Interviewer: The target is a VOC family protein from Actinomycetes: MRLYVPDADAVHRRAVEAGGTSVTKVTHLFFGDRVGRVRDPFGNLYWIQTHIEDVSEEELERRLADPEFVKAMEYVQSADFFPGRER

The starting antibody Fv is: VH: QVHLVQSGSELKKPGASVKVSCKASGYTVNWYLIKWVRQAPGQGLEWMGWILTFNGRTAYAQGFTGRFVFSLDTSVDTAFLEISSLKTEDTGIYYCATSLYVYDEDTGRYIRLRDVWGRGTLVTVSS VL: QSVLTQPPSASGTPGQSVNISCSGSSSIIGSSPVYWYQQLPGTAPKLLIYRDNKRPSGVPDRFSGSKSDTSASLAISGLRSEDEADYYCATDDKSTKLRLFGGGTKLTVL

Predicted starting complex, target first:
């Protein structure tokens, strides 16, 4: 489920403080969004996103060539294990 | 190898709609930005805009902000261009494109290997 | 709104060198990276040059790009008959943050 919020960092932090588990920390992605993943105690996965900048087409392509932005995309999409799936 | 496979030619009357598909085949996990380009008969190229595959965010060039809609079906790795209320001036070839990057160990940076283009979809709008 | 201007045609003979120009304002060409695309007859465009002077993998070094504040140039040395194509420059439009094309140049190899 995707949640578009005014402040992804704050929402992610509050979700973890309320008993959720951070799956990925809130990360700045190449297209100008901050994105993090949190799992609630029932196993539901939430994508928490905030659009913080408009990025030009040239800058999008520059960022796609930047290893740090490529690594960020790999990180936020990295494998997610639902607790108990490995039984 | 990444390929973009576009749907076949379309013949439409003014006022109709058309939906052009652009299916990514091969390695799809890193196709993040799909661009659309129009070429009217005997004319040059026009950037129409782009769509992000991560969340479906779009940007449209001026002149393409009304009747032109980009969309995705990520379950089949396919991007779409839909044109509503077709006009005869919409006649042309519509291309989708993306960029491939490869990690260069010598520089520690990604370099642009090439762009991948679909073969184009001819849309003909005629009374 | 700024326009990229290219000559509508250019010509050369096999083995010769040619330059294809792309003119614009310093607020467009001088401040944004320039790209060059080749379109062979009946085919999709192909990227030749990105970020002013860089070649993608597989593009021969006889294709080179350069620019100044108000113009860019695609140089093709050692012309071959297969170089007969349309050539487009492109750069970003700062107001829309999207790419725009020049009008294109038809290169004929005689």
């Amino acid at each position: 489920m995707r949640l578009y919020v005014p402040d992804a960092d704050a929402v992610h932090r509050r979700a973890v403080e309320a008993g959720g588990t951070s799956v990925t920390k809130v990360t700045h992605l190449f297209f100008g969004d901050r994105v993090g993943r949190v799992r609630d105690p029932f196993g539901n996965l939430y994508w928490i996103q905030t659009h913080i900048e408009d990025v030009s087409e040239e800058e999008l392509e520059r960022r796609l060539a930047d290893p740090e932005f490529v690594k960020a995309m790999e990180y936020v999409q990295s494998a997610d294990f639902f607790p108990g799936r490995e039984r | 190898q990444v390929h973009l496979v576009q749907s076949g030619s379309e013949l439409k009357k003014p006022g109709a709609s058309v939906k052009v598909s652009c299916k990514a085949s091969g390695y799809t996990v890193n196709w993040y930005l799909i661009k659309w380009v129009r070429q009217a008969p005997g004319q040059g190229l026009e950037w129409m805009g782009w769509i992000l595959t991560f969340n479906g965010r779009t940007a449209y060039a001026q002149g393409f902000t009304g009747r032109f809609v980009f969309s995705l079906d990520t379950s089949v790795d396919t991007a779409f261009l839909e044109i509503s209320s077709l006009k005869t001036e919409d006649t042309g070839i519509y291309y989708c494109a993306t960029s491939l990057y490869v990690y260069d160990e010598d520089t520690g940076r990604y370099i642009r290997l090439r762009d991948v283009w679909g073969r184009g979809t001819l849309v003909t709008v005629s009374s | 709104q700024s326009v990229l201007t290219q000559p509508p045609s250019a010509s050369g003979t096999p083995g010769q060198s040619v330059n294809i120009s792309c003119s614009g304002s310093s607020s467009i060409i001088g401040s944004s990276p320039v790209y060059w695309y080749q379109q062979l007859p009946g085919t999709a465009p192909k990227l030749l040059i990105y970020r002013d002077n860089k070649r993608p993998s597989g593009v021969p070094d006889r294709f080179s790009g350069s620019k100044s504040d108000t113009s860019a140039s695609l140089a093709i040395s050692g012309l071959r008959s297969e170089d007969e194509a349309d050539y487009y420059c492109a750069t970003d439009d700062k107001s829309t943050k999207l790419r725009l094309f020049g009008g294109g140049t038809k290169l004929t190899v005689l």

Designer: All structures and binding outcomes here are computed predictions, not measurements.

Interviewer: Numbering each chain sequentially, would I regret ordering the light-chain change LC Pro33Asp?

Designer: Not really; predicted binding is about the same. Proline rests against target Glu58. Aspartate adds a backbone hydrogen bond there and a salt bridge to target Arg62, but like charges now sit close and LC Arg51 loses its bridge to Glu58. These effects may cancel.

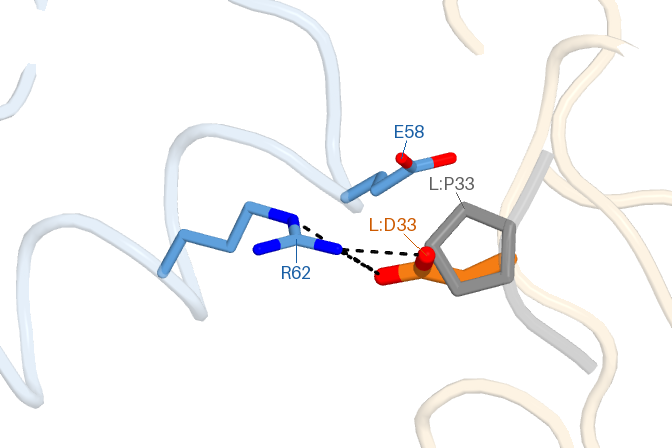
LC Pro33Asp near target Glu58 and Arg62, with the old side chain gray, the new orange and target residues blue. Here and below, any dashes link polar atoms that lie close in one sampled model; the text goes by what most predictions agree on, which may be fewer bonds.

Interviewer: Is it true that the heavy-chain change HC Lys35Thr would leave binding unaffected?

Designer: No, predicted binding drops sharply. Lysine forms salt bridges with target Glu57 and Glu61, whereas short, neutral threonine only grazes Glu57. This acidic patch seems to need the positive charge.

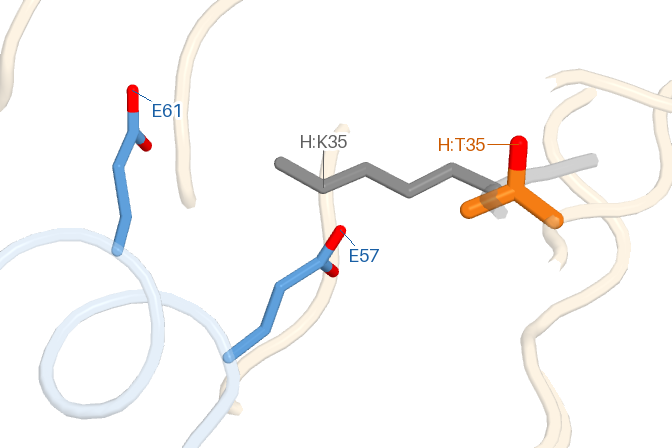
HC Lys35Thr near target Glu57 and Glu61.

Interviewer: Is HC Tyr103His expected to increase affinity?

Designer: No, a decrease is expected. Tyrosine just brushes target Pro67, and histidine makes no lasting contact. HC Tyr101 also loses its hydrogen bond to the target's Glu61 backbone, so the effect may be indirect, through loop shape.

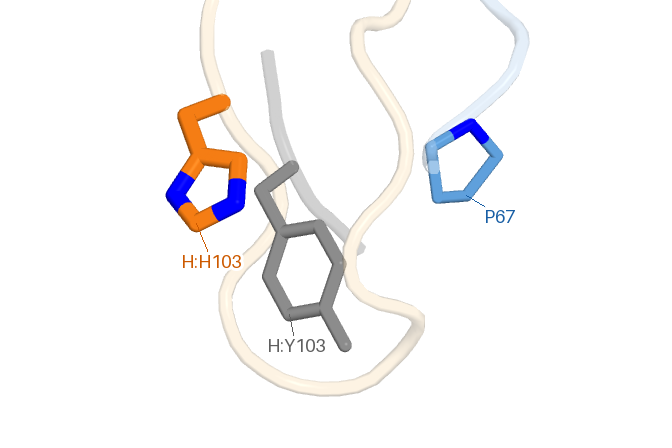
HC Tyr103His near target Pro67.

Interviewer: Would I regret ordering HC Ser99Lys with HC Tyr110Trp?

Designer: Probably; modelled binding worsens. Lysine turns a marginal contact with target Glu61 into a salt bridge, but HC Arg112 loses its own. Tryptophan keeps tyrosine's contact with target Val70 while giving up Ala65 and Pro67. Neither change can be blamed alone.

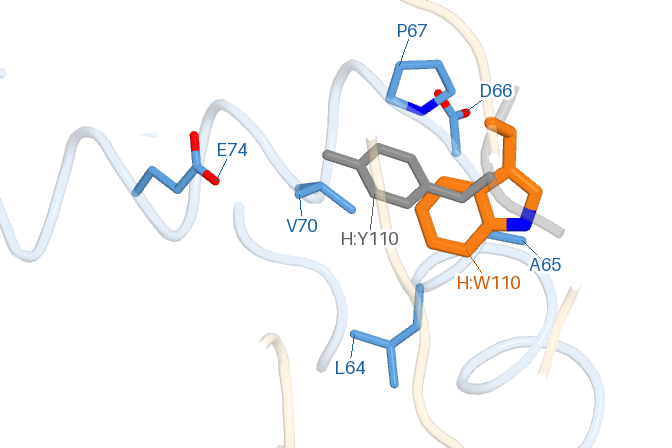
HC Tyr110Trp near target Ala65, Pro67 and Val70.

Interviewer: Would HC Leu33Thr leave binding unaffected?

Designer: No, predicted binding falls steeply. Leucine lies against target Leu60, a hydrophobic contact that smaller, polar threonine may not sustain. The mutant cannot be placed reliably on the target, so that remains a guess.

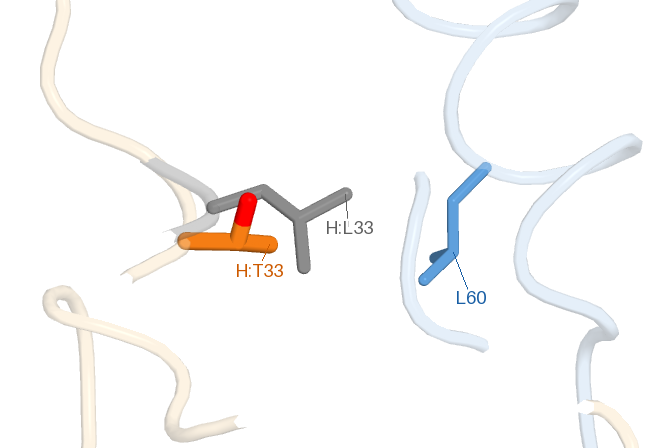
HC Leu33Thr near target Leu60.

Interviewer: Should LC Arg51Pro raise affinity?

Designer: No, essentially no difference is expected. Arginine's salt bridge to target Glu58 disappears and proline offers no stable contact, suggesting that this bridge is dispensable.

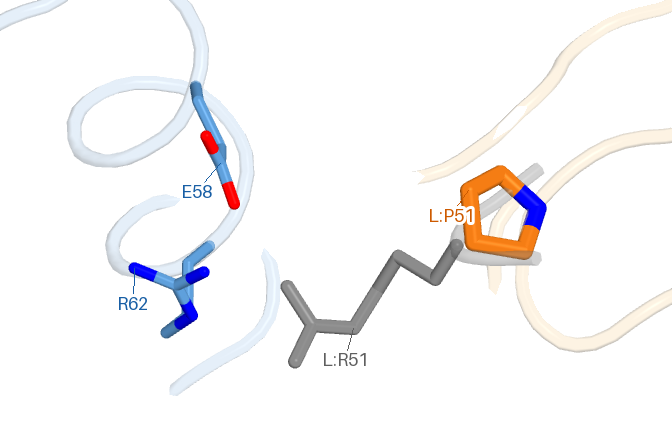
LC Arg51Pro near target Glu58 and Arg62.

Interviewer: Is HC Phe54Leu with LC Tyr35Asn an order I'd regret?

Designer: Not really; predicted binding holds level. Leucine loses target Leu29 and Val35 but still meets Phe31, Trp47, Met73 and Gln77, apparently covering enough of that largely hydrophobic patch. Asparagine replaces tyrosine's hydrogen bond to target Glu58 with only glancing contacts.

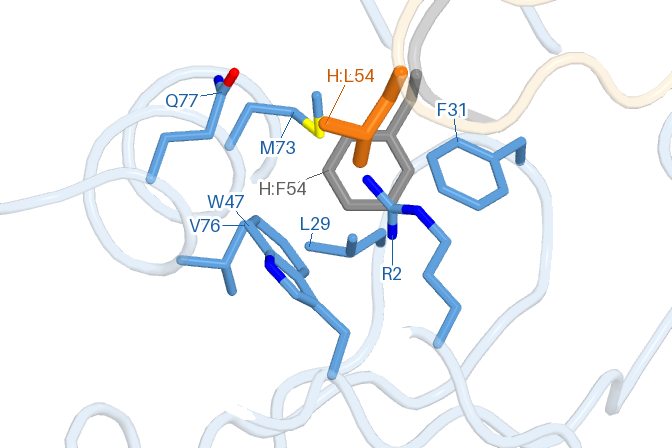
HC Phe54Leu near target Leu29, Phe31, Trp47, Met73 and Gln77.

Interviewer: Is it true that LC Lys97Asp would make no difference?

Designer: No, modelled binding drops. Both residues touch target Ser56 and form a backbone hydrogen bond with Glu57, so the contacts don't explain it. Reversing the charge beside an acidic helix plausibly adds repulsion.

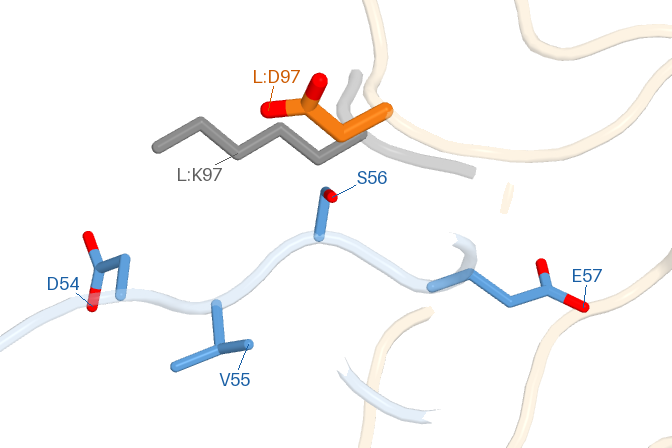
LC Lys97Asp near target Asp54, Ser56 and Glu57.

Interviewer: Is LC Tyr35Arg expected to increase affinity?

Designer: No, it is expected to stay similar. Arginine trades a hydrogen bond to target Glu58 for salt bridges with Glu58 and Glu61. However, HC Lys35 loses its bridge to target Glu57, perhaps offsetting the gain.

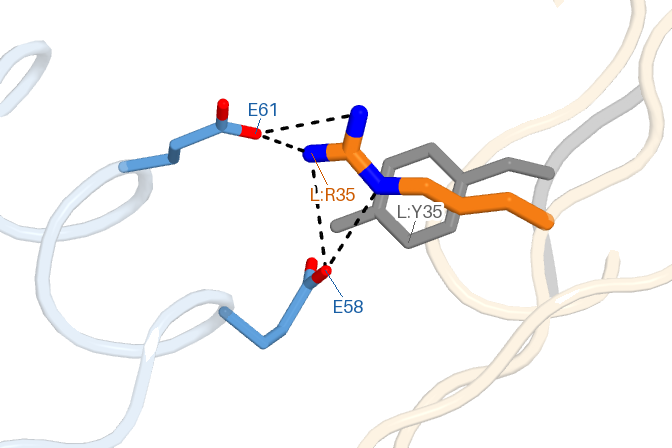
LC Tyr35Arg near target Glu58 and Glu61.

Interviewer: Would I regret HC Leu33Phe?

Designer: Probably; predicted binding weakens. The ring meets target Glu61 and Leu64 instead of Leu60, and LC Arg99 loses its backbone hydrogen bond to target Glu57. Together with the threonine mutant, this suggests that both shape and hydrophobicity matter here.

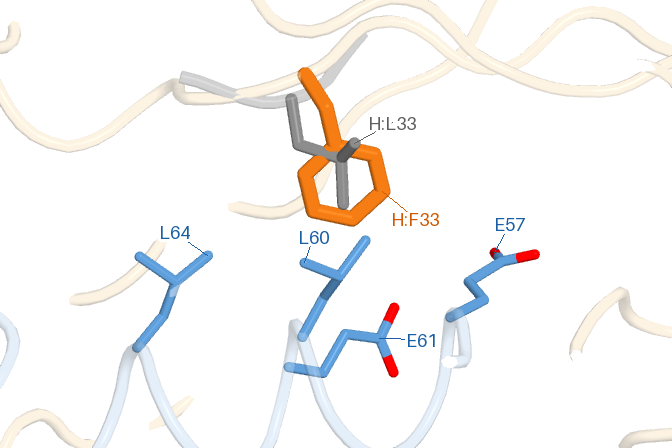
HC Leu33Phe near target Leu60, Glu61 and Leu64.

Interviewer: Would binding be unaffected by HC Tyr32Ser?

Designer: No, a large drop is predicted. Tyrosine nestles against target Phe30, Leu64 and Met73, while serine scarcely reaches Leu64, probably leaving that hydrophobic surface poorly covered. HC Phe54 also loses its backbone hydrogen bond to target Arg2.

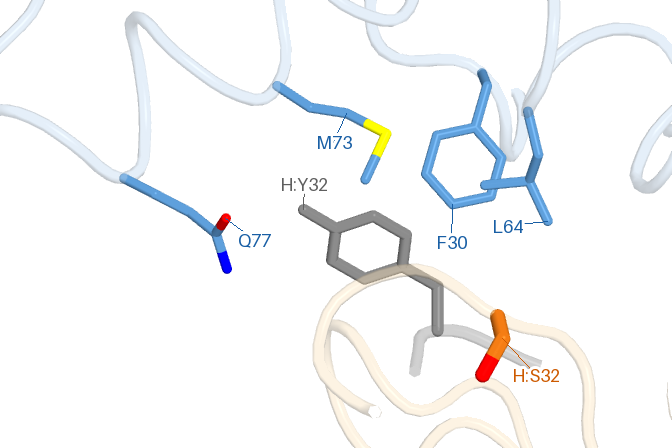
HC Tyr32Ser near target Phe30, Leu64 and Met73.

Interviewer: Should LC Asp92Glu raise affinity?

Designer: Yes, an increase is expected. Aspartate hydrogen-bonds to the backbone of target Glu58. Glutamate keeps that bond and adds others to target Ser56 and the Glu57 backbone. Its extra length probably helps it cap the start of the helix, where backbone amides lack partners. This mutant replaces the starting design as the template.

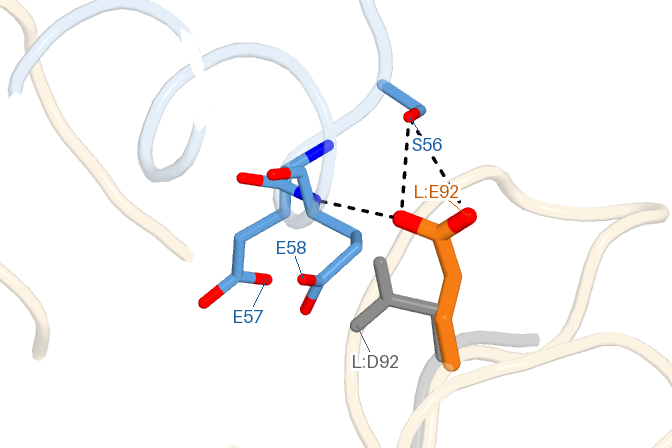
LC Asp92Glu near target Ser56, Glu57 and Glu58.

Interviewer: On that template, would I regret ordering HC Phe54Ser?

Designer: Probably; predicted binding is much worse. Serine makes a backbone hydrogen bond to target Arg2 and still touches Phe31, but abandons Leu29, Trp47, Met73 and Gln77. Since leucine is tolerated in the earlier pair, hydrophobic bulk seems more important than aromaticity.

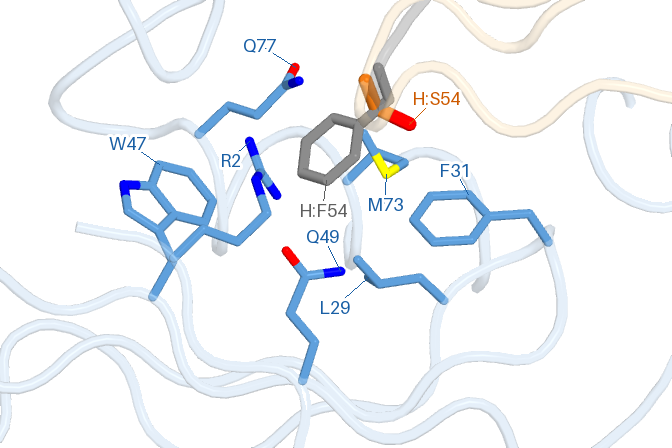
HC Phe54Ser near target Arg2, Phe31, Trp47 and Met73.

Interviewer: Is it true that HC Leu52Tyr would leave binding unaffected?

Designer: Yes, essentially, according to the prediction. Tyrosine keeps target Phe31, exchanges Phe30 for Val55 and Leu60, and hydrogen-bonds to the Val55 backbone. The binder shifts, though, and HC Lys35 loses its bridge to target Glu61, which may balance the gains. The template keeps leucine.

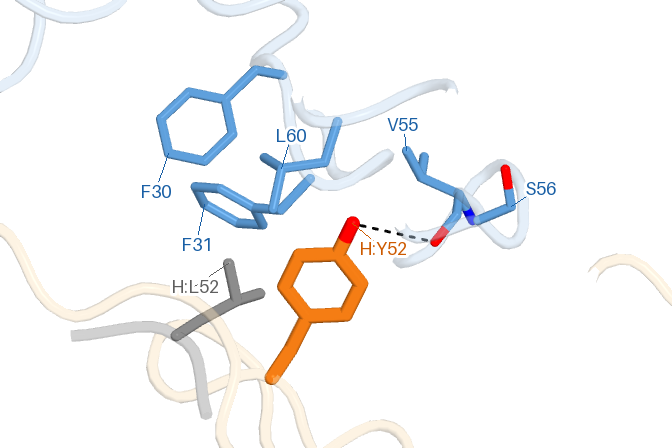
HC Leu52Tyr near target Phe30, Phe31, Val55 and Leu60.

Interviewer: Is HC Leu113Asp with LC Pro33Asp expected to increase affinity?

Designer: Yes, a gain is expected, and both join the template. LC Asp33 again adds a backbone hydrogen bond to target Glu58 and a salt bridge to Arg62, while LC Tyr35 and LC Arg51 let go of Glu58. Neither residue at HC 113 contacts the target consistently. LC Pro33Asp alone is neutral on the starting design, so the gain could come from an indirect effect of HC Asp113 or from the changes working together.

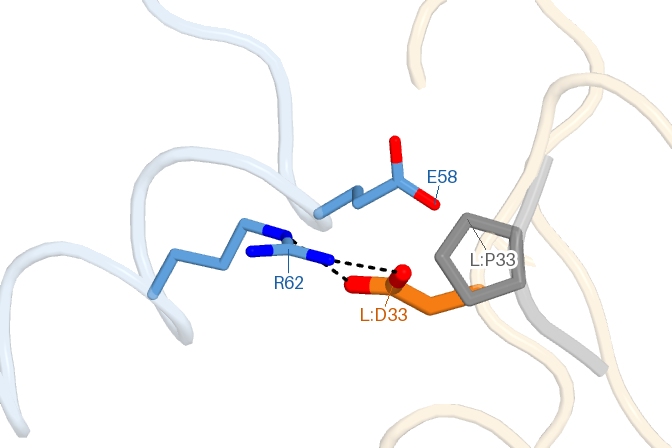
LC Pro33Asp near target Glu58 and Arg62.

Interviewer: Would I regret adding LC Leu98Met and LC Arg99Asn?

Designer: Not really; computed binding hardly moves. Methionine, like leucine, only skims target Glu57. Asparagine keeps the backbone hydrogen bond to Glu57 but loses arginine's bridge to target Glu61, which may have enough other partners. Neither change is kept.

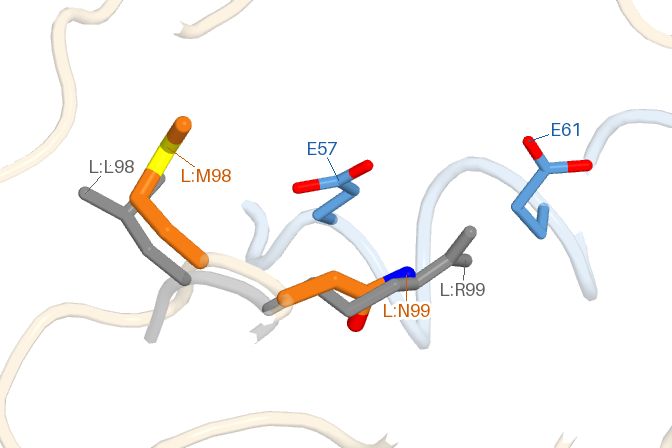
LC Leu98Met and LC Arg99Asn near target Glu57 and Glu61.

Interviewer: Would LC Tyr35Leu leave binding as it is?

Designer: Yes, predicted binding is essentially unaffected. In this template tyrosine only grazes target Glu61, so there is probably little to lose when leucine makes no stable contact. HC Ser99 and HC Tyr101 shed hydrogen bonds to Glu61 without evident cost. The template stays.

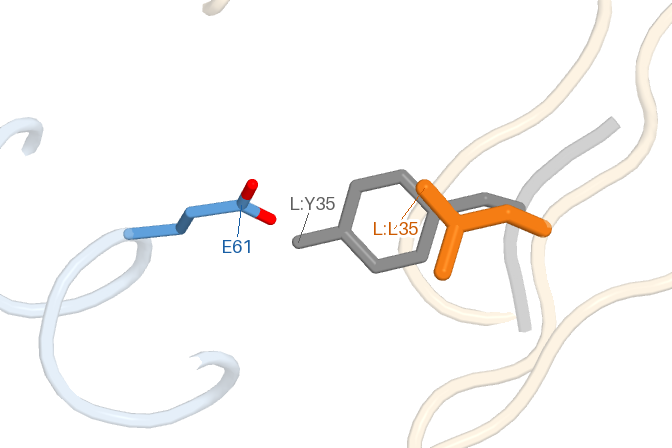
LC Tyr35Leu near target Glu61.

Interviewer: Is LC Asp33Trp expected to increase affinity?

Designer: No, a decrease is expected. Tryptophan spreads over target Glu58, Glu61 and Arg62, but aspartate's salt bridge to Arg62 goes, as does the one from HC Lys35 to Glu61. Proline also lacks the Arg62 bridge yet matches aspartate in the starting design, so tryptophan's bulk may be part of the problem.

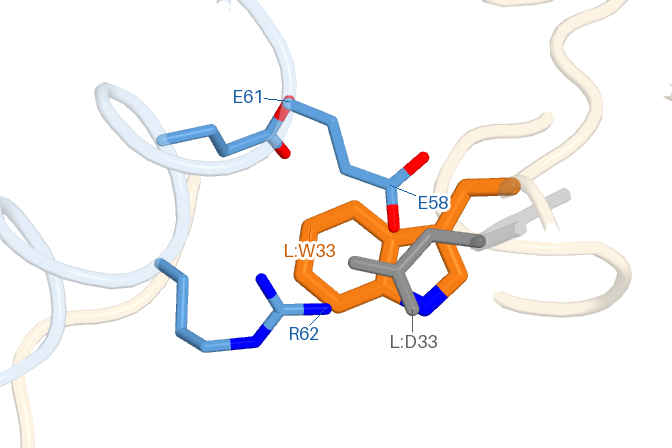
LC Asp33Trp near target Glu58, Glu61 and Arg62.

Interviewer: Which design is best overall?

Designer: The template carrying LC Asp92Glu, LC Pro33Asp and HC Leu113Asp, predicted to bind far better than the start, with a confidently modelled interface: VH: QVHLVQSGSELKKPGASVKVSCKASGYTVNWYLIKWVRQAPGQGLEWMGWILTFNGRTAYAQGFTGRFVFSLDTSVDTAFLEISSLKTEDTGIYYCATSLYVYDEDTGRYIRDRDVWGRGTLVTVSS VL: QSVLTQPPSASGTPGQSVNISCSGSSSIIGSSDVYWYQQLPGTAPKLLIYRDNKRPSGVPDRFSGSKSDTSASLAISGLRSEDEADYYCATEDKSTKLRLFGGGTKLTVL

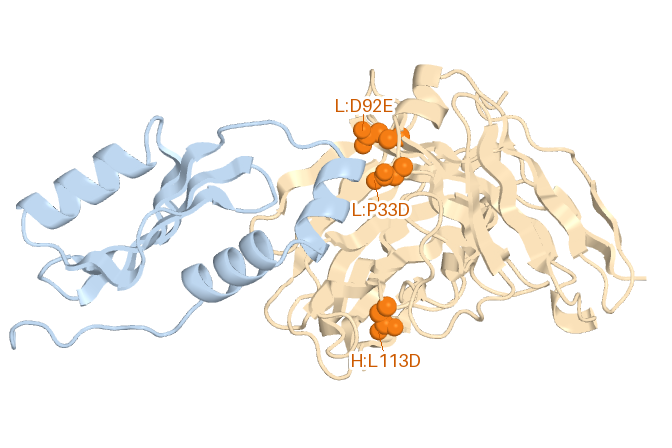
The final complex, with the target pale blue, the binder pale orange and side chains differing from the start as orange spheres.

Interviewer: What does this target want from a binder?

Designer: The predictions favor hydrophobic cover from the heavy chain: tyrosine at HC 32 against target Phe30, Leu64 and Met73, leucine at HC 33 against target Leu60, and a large nonpolar residue at HC 54 beside target Phe31 and Trp47.

Along the target's acidic helix, they favor lysine at HC 35 for Glu57 and Glu61, glutamate at LC 92 to reach the helix backbone, and lysine over aspartate at LC 97. Aspartate at LC 33 is favored in combination with HC Asp113. LC 35 and LC 51 appear tolerant, and extra salt bridges alone do not guarantee better predicted binding.

They argue against small polar residues at HC 32, 33, 35 and 54, bulky rings at HC 33 and LC 33, histidine at HC 103, and pairing HC Lys99 with HC Trp110.